# Designing a minibinder against bacterial N5-carboxyaminoimidazole ribonucleotide mutase

Target sequence: MNPIVSIIMGSDSDLQVMAKAAKMLEDFGVPYEMSVISAHRTADKMCEYAKGAKARGIKVIIAGAGWAAALPSMVAAMTTLPVIGVPIYSKYFGGQDALYSTVMTPPGVPVATVAIDGAANAALLAIRMLGIEDDGLTEKIAAYSDQMRETVEKKAAKLEEVKYEAYLADQKK

Starting binder: GRPLTRPEVLRIIIREYNEFMVPLPYSAFDDEEAQKYLIRLAEAKTNKEIEQVLKDFLEDLRAHA

Every structure and outcome here came from computational prediction, not from laboratory measurement.

## The two helices and their connecting loop

Trial 1 introduced L10Y and I14K in the binder's first helix and L38I in its second. L10 had rested against target F93, Q96, D97 and Y100, I14 against target A68, D97, Y100 and S101, and L38 against target A68 and D97. Predicted affinity fell sharply, and the variant could not be placed reliably. A larger ring and a new charge may have been hard to accommodate in this closely fitted patch.

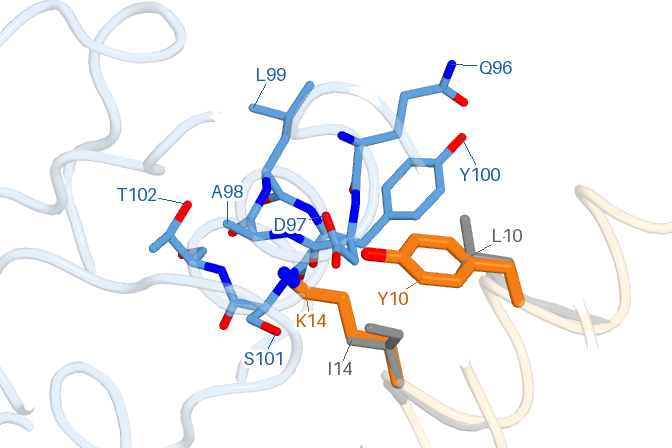
L10Y and I14K, overlaid on the earlier pose near target Q96, D97, Y100 and S101, with old side chains gray, new ones orange and target residues blue. Here and below, any dashes link polar atoms that lie close in one sampled model; the description keeps to bonds found in a majority of the models.

Trial 2 paired I14V, in that same patch, with Y26H in the loop, where tyrosine had touched target A43 and hydrogen-bonded to target D44. The calculation favored the pair, and it became the running best. V14 retained target Y100 and S101, while H26 kept A43 and the hydrogen bond. Smaller side chains may have fitted more comfortably, though neither mutation was tested alone.

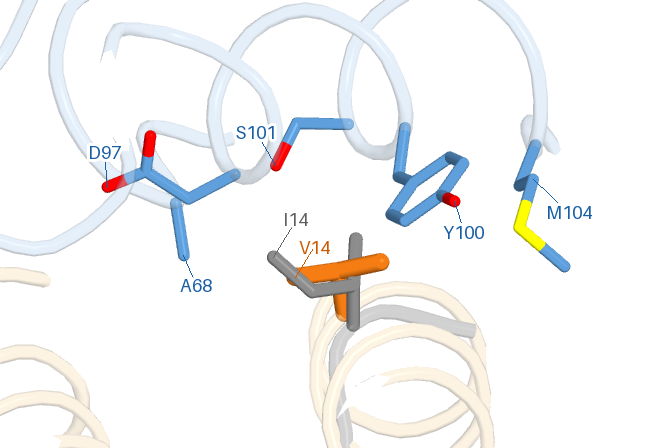
I14V beside target A68, D97, Y100, S101 and M104.

Trial 3 combined D30E, D31E and E43Y around the second helix. The two aspartates had touched target H40 and A69, respectively, and E43 had grazed target Y92. This variant came out behind in the prediction. The glutamates kept the same partners and Y43 settled against Y92, but binder V22 lost target A77. The longer acids apparently offered nothing extra.

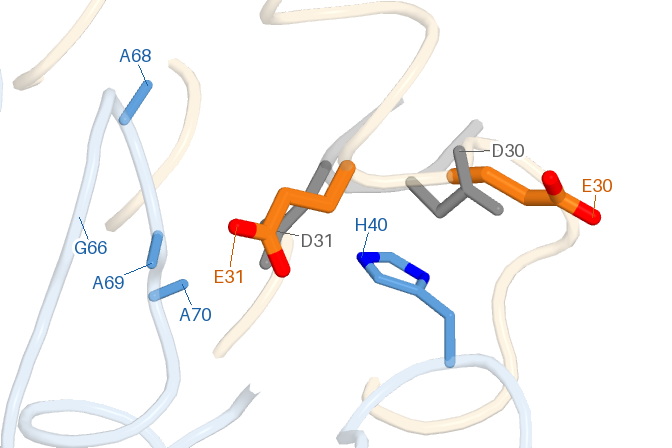
D31E and D30E near target H40, A69 and A70.

Trial 4 made R15K and Y17H in the first helix and restored the loop's tyrosine with H26Y. R15 had lain against target M104, Y17 against target A70, and H26 beside target A43 and D44. The modelled interface deteriorated. K15 still reached M104 and Y26 bonded to D44, but H17 only brushed target A68 and A70. Histidine probably covered these alanines less well than tyrosine.

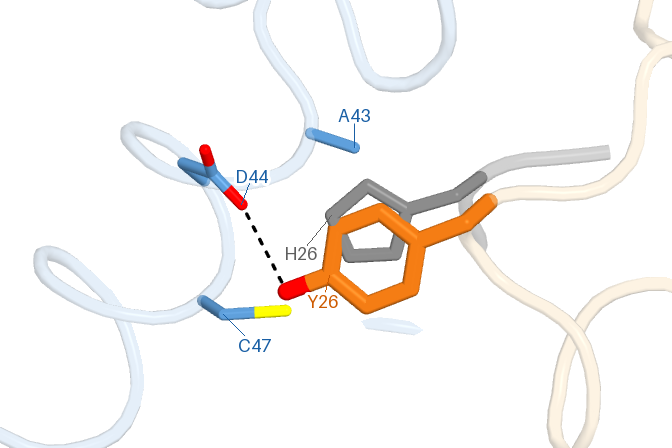
H26Y beside target A43, D44 and C47.

Trial 5 brought together L10F, R11A and E32Q. L10 had occupied its site by target F93, R11 had touched target M104 and hydrogen-bonded to target Y100, and E32 had formed a salt bridge with target R41. Predicted affinity decreased greatly. F10 lost target Q96, and both the R11 hydrogen bond and the salt bridge disappeared. Binder Q35 gained hydrogen bonds while L38 and I39 shed contacts, suggesting that the second helix had shifted.

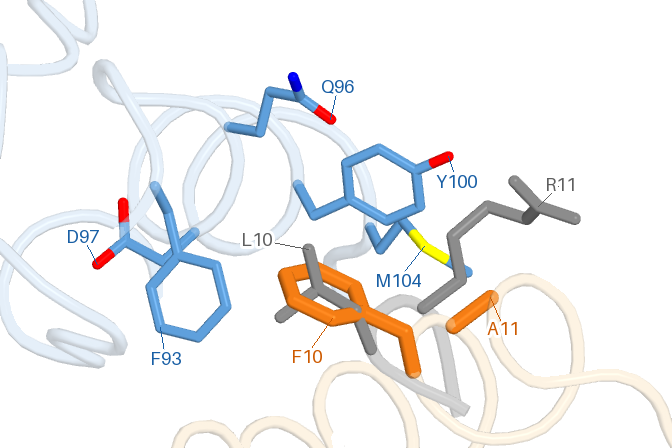
L10F and R11A among target F93, Q96, D97, Y100 and M104.

Trial 6 tested V14I, P25F and D31E. V14 had contacted target Y100 and S101, the loop's P25 target C47, and D31 target A69. The calculation strongly disfavored the combination. Yet F25 spread across target A43, M46, C47, M74 and M78, I14 added target D97, and E31 bonded to the backbone of target A70. Binder H26 lost its hydrogen bond to target D44, so the ring may have made its contacts at a neighbor's expense.

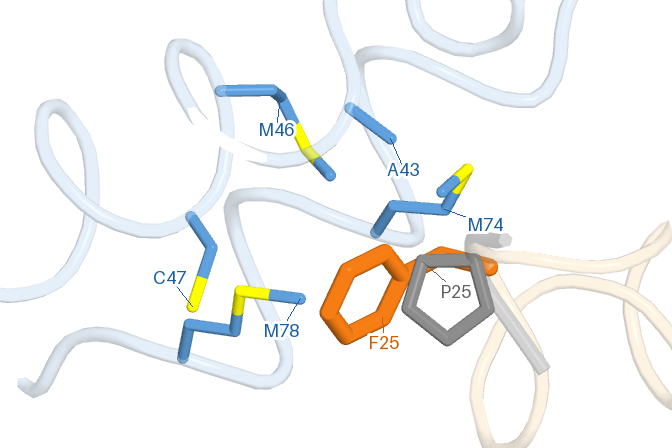
P25F among target A43, M46, C47, M74 and M78.

## Along the face of the first helix

Trial 7 applied L10Y, V14T and Y17K. Binder L10 and V14 had both leaned on target Y100, and Y17 on target A70. The variant came out far behind in the prediction, with no dependable bound arrangement. Making these three successive positions along the face more polar plausibly undermined its hydrophobic character.

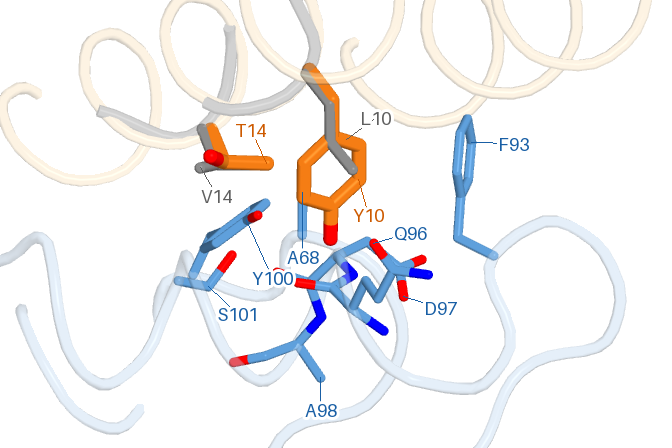
L10Y and V14T, overlaid on the earlier pose near target F93, Q96, D97, Y100 and S101.

Trial 8 consisted of R15Q, V22L and E43G. R15 had met target M104, V22 had nestled among target S73, A77 and P106, and E43 had skimmed target Y92. Predicted affinity fell. Q15 kept M104, L22 exchanged S73 and A77 for target M74, and G43 made no lasting contact. Leucine may have been too long for valine's niche, and glycine tends to destabilize helices.

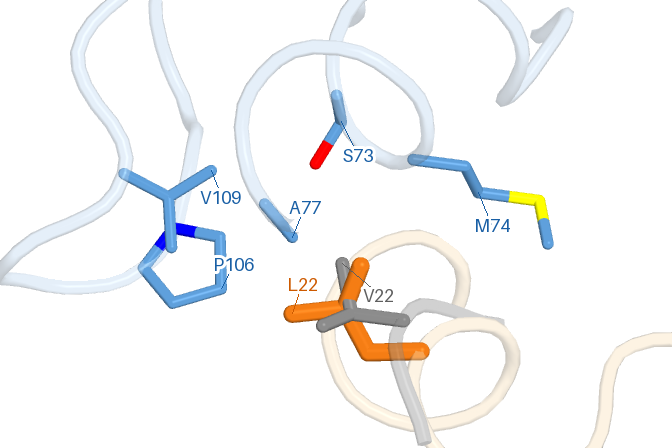
V22L near target S73, M74, A77, P106 and V109.

In trial 9 the mutations were R15I, E19Y and A42I, at positions that had faced target M104, P106 and the Y92–F93 pair, respectively. The modelled interface deteriorated markedly. All three kept their partners and Y19 added target P107, while binder R11 lost target M104 and V22 lost target A77. Crowding at position 42 was possible, but the contacts did not explain so large a drop.

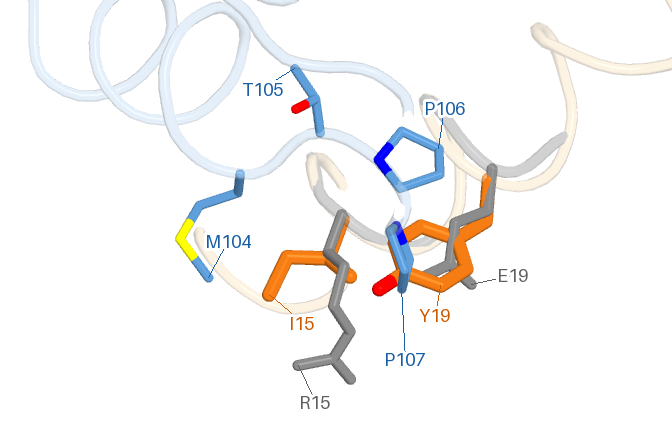
E19Y and R15I beside target M104, T105, P106 and P107.

## Across the loop and both helices

Trial 10 combined R15V, H26S and E32N. The old residues had supplied contact with target M104, the hydrogen bond to target D44 and the salt bridge to target R41. The calculation disfavored this set. V15 still met M104, but S26 only grazed target A43 and N32 had no stable partner. The shorter side chains probably could not bridge to the target's charged groups.

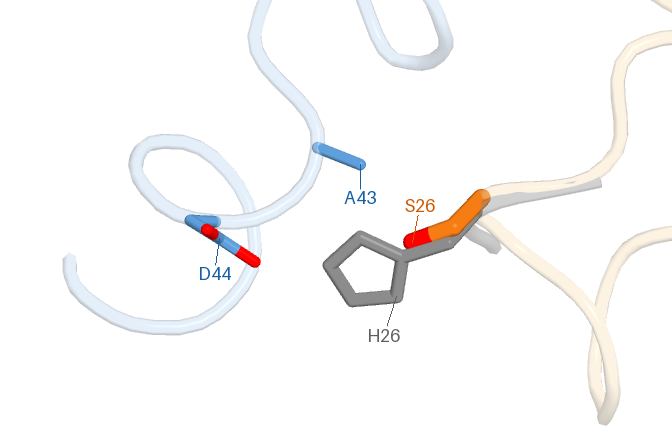
H26S near target A43 and D44.

Trial 11 joined L10Y with D30H and A42F. Binder L10 and A42 had both touched target F93, and D30 had touched target H40. Predicted affinity decreased steeply, and no trustworthy pose emerged. Every variant carrying L10Y had now behaved this way, which suggested a poor fit for tyrosine there, although other mutations always accompanied it.

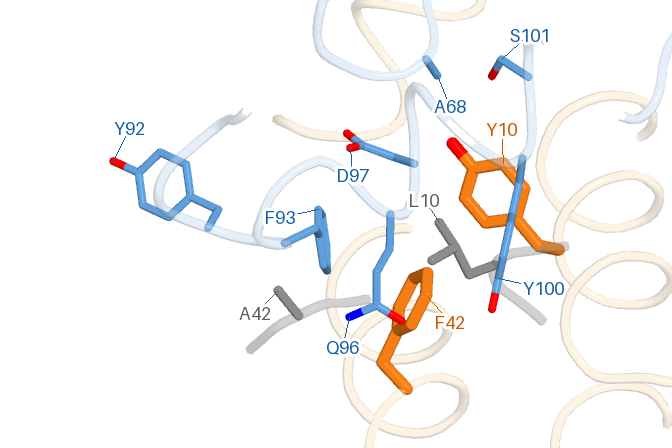
L10Y and A42F near target Y92, F93, Q96, D97 and Y100.

Trial 12 placed M21H in the first helix and L41W in the second. M21 had stretched over target A70 and M74, and L41 had adjoined target F93. This pair finished far behind in the prediction, its position on the target uncertain. Either rigid ring might have fitted badly where an aliphatic side chain had been.

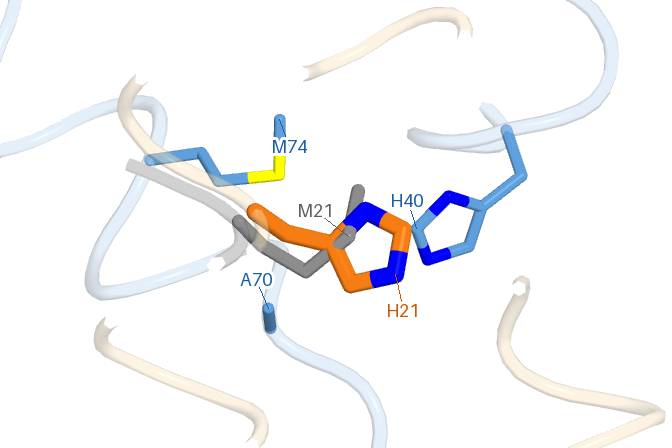
M21H near target H40, A70 and M74.

## The ends of the first helix and the start of the second

Trial 13 introduced P7I, R11I and D30N. P7 had hardly reached target Y100, R11 had hydrogen-bonded to it and touched target M104, and D30 had met target H40. Predicted affinity rose, and all three mutations entered the running best. I7 and I11 both lay against Y100, which binder L10 no longer touched; I11 kept M104 and N30 kept H40. Hydrophobic cover for the tyrosine ring may have outweighed the lost hydrogen bond.

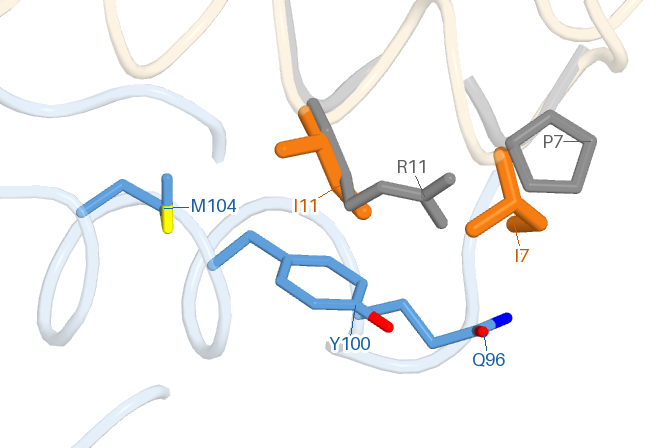
R11I and P7I beside target Q96, Y100 and M104.

Trial 14 enlarged two binder valines through V14I and V22F. V14 had touched target Y100, S101 and M104, and V22 target S73, A77 and P106. Predicted affinity fell substantially. I14 traded M104 for target A68, and F22 traded S73 for target V109. Binder N18 lost its hydrogen bond to S73, while Y17 and E19 lost contacts too, as though the added bulk had levered the helix away.

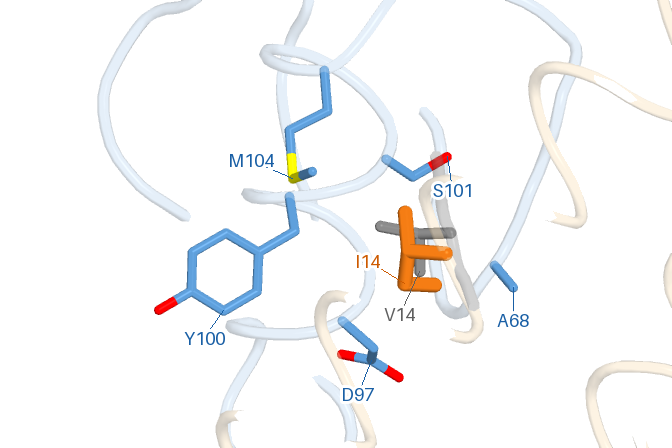
V14I among target A68, D97, Y100, S101 and M104.

Trial 15 added positive charge with M21K, P23K and Q35R. M21 had covered target A70 and M74, P23 had lacked a regular partner, and Q35 had rested on target W67. The modelled interface improved, making this the running best. K21 and R35 kept those partners, K23 remained free, and binder N18 drew against target S73. Lysine's flexible stem could have stood in for methionine, and removing proline may have steadied the helix, but the contacts did not single out a cause.

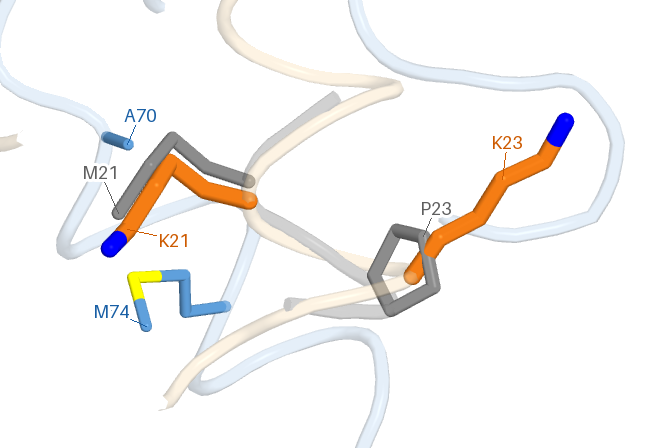
M21K beside target A70 and M74.

Trial 16 tried E19V, R35E and E43T. E19 had brushed target P106, R35 had lain on target W67, and E43 on target Y92. Predicted affinity was essentially unchanged, so the running best stayed. V19 met P106 more fully, E35 kept W67, and T43 only skimmed Y92. These positions may have been tolerant, or small effects may have cancelled.

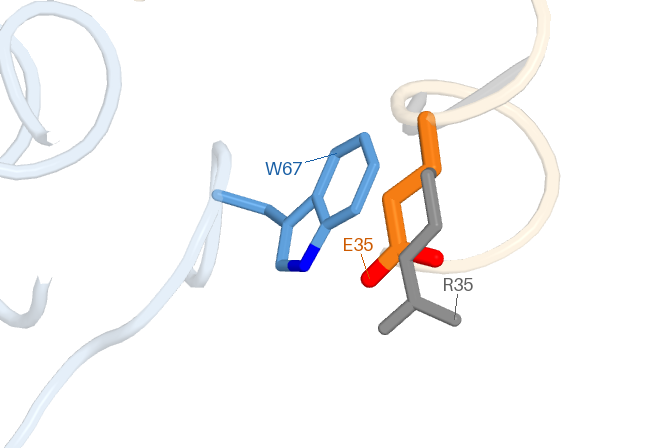
R35E beside target W67.

## The complete interface

The best design overall came from trial 15 and carried P7I, R11I, I14V, M21K, P23K, Y26H, D30N and Q35R. It came out far ahead of the starting binder in the prediction, with a confidently modelled interface.

Final binder: GRPLTRIEVLIIIVREYNEFKVKLPHSAFNDEEARKYLIRLAEAKTNKEIEQVLKDFLEDLRAHA

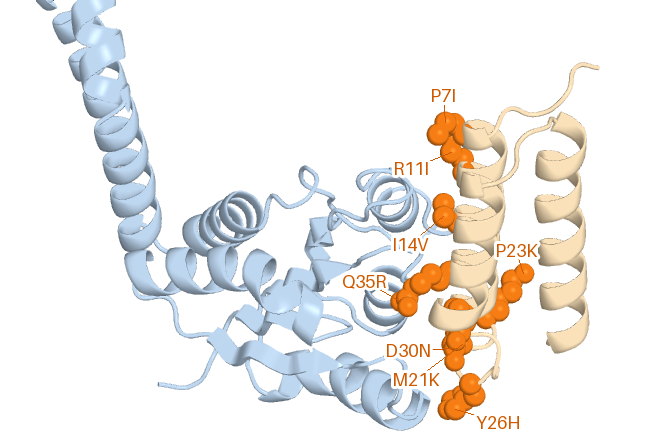
The final complex, with the target pale blue, the binder pale orange and side chains that differ from the start shown as orange spheres.

The predictions favored a first helix with modest aliphatic side chains: binder I7, I11 and V14 around target Y100, L10 by target F93, and V22 among target S73, A77 and P106. Binder Y17 and the long, flexible K21 covered target A70. Every variant that replaced binder R15, beside target M104, came out behind, though none changed it alone.

The favored polar anchors were binder N18, bonded to target S73 and the backbone of S101 and M104; H26, bonded to target D44; and D31, bonded to the backbone of target A70. On the second helix, binder R35, the aliphatic L38, I39 and L41, and the small A42 lined target W67, Y92 and F93.

Because mutations always came in groups, the cautions remained inferences. The predictions argued against aromatic rings at binder position 10, against enlarging V14, V22, P25, L41 or A42, and against giving up the hydrogen bond at 26 or the acid at 32. Overall, they favored side chains sized to their sites over larger ones that simply touched more of the target.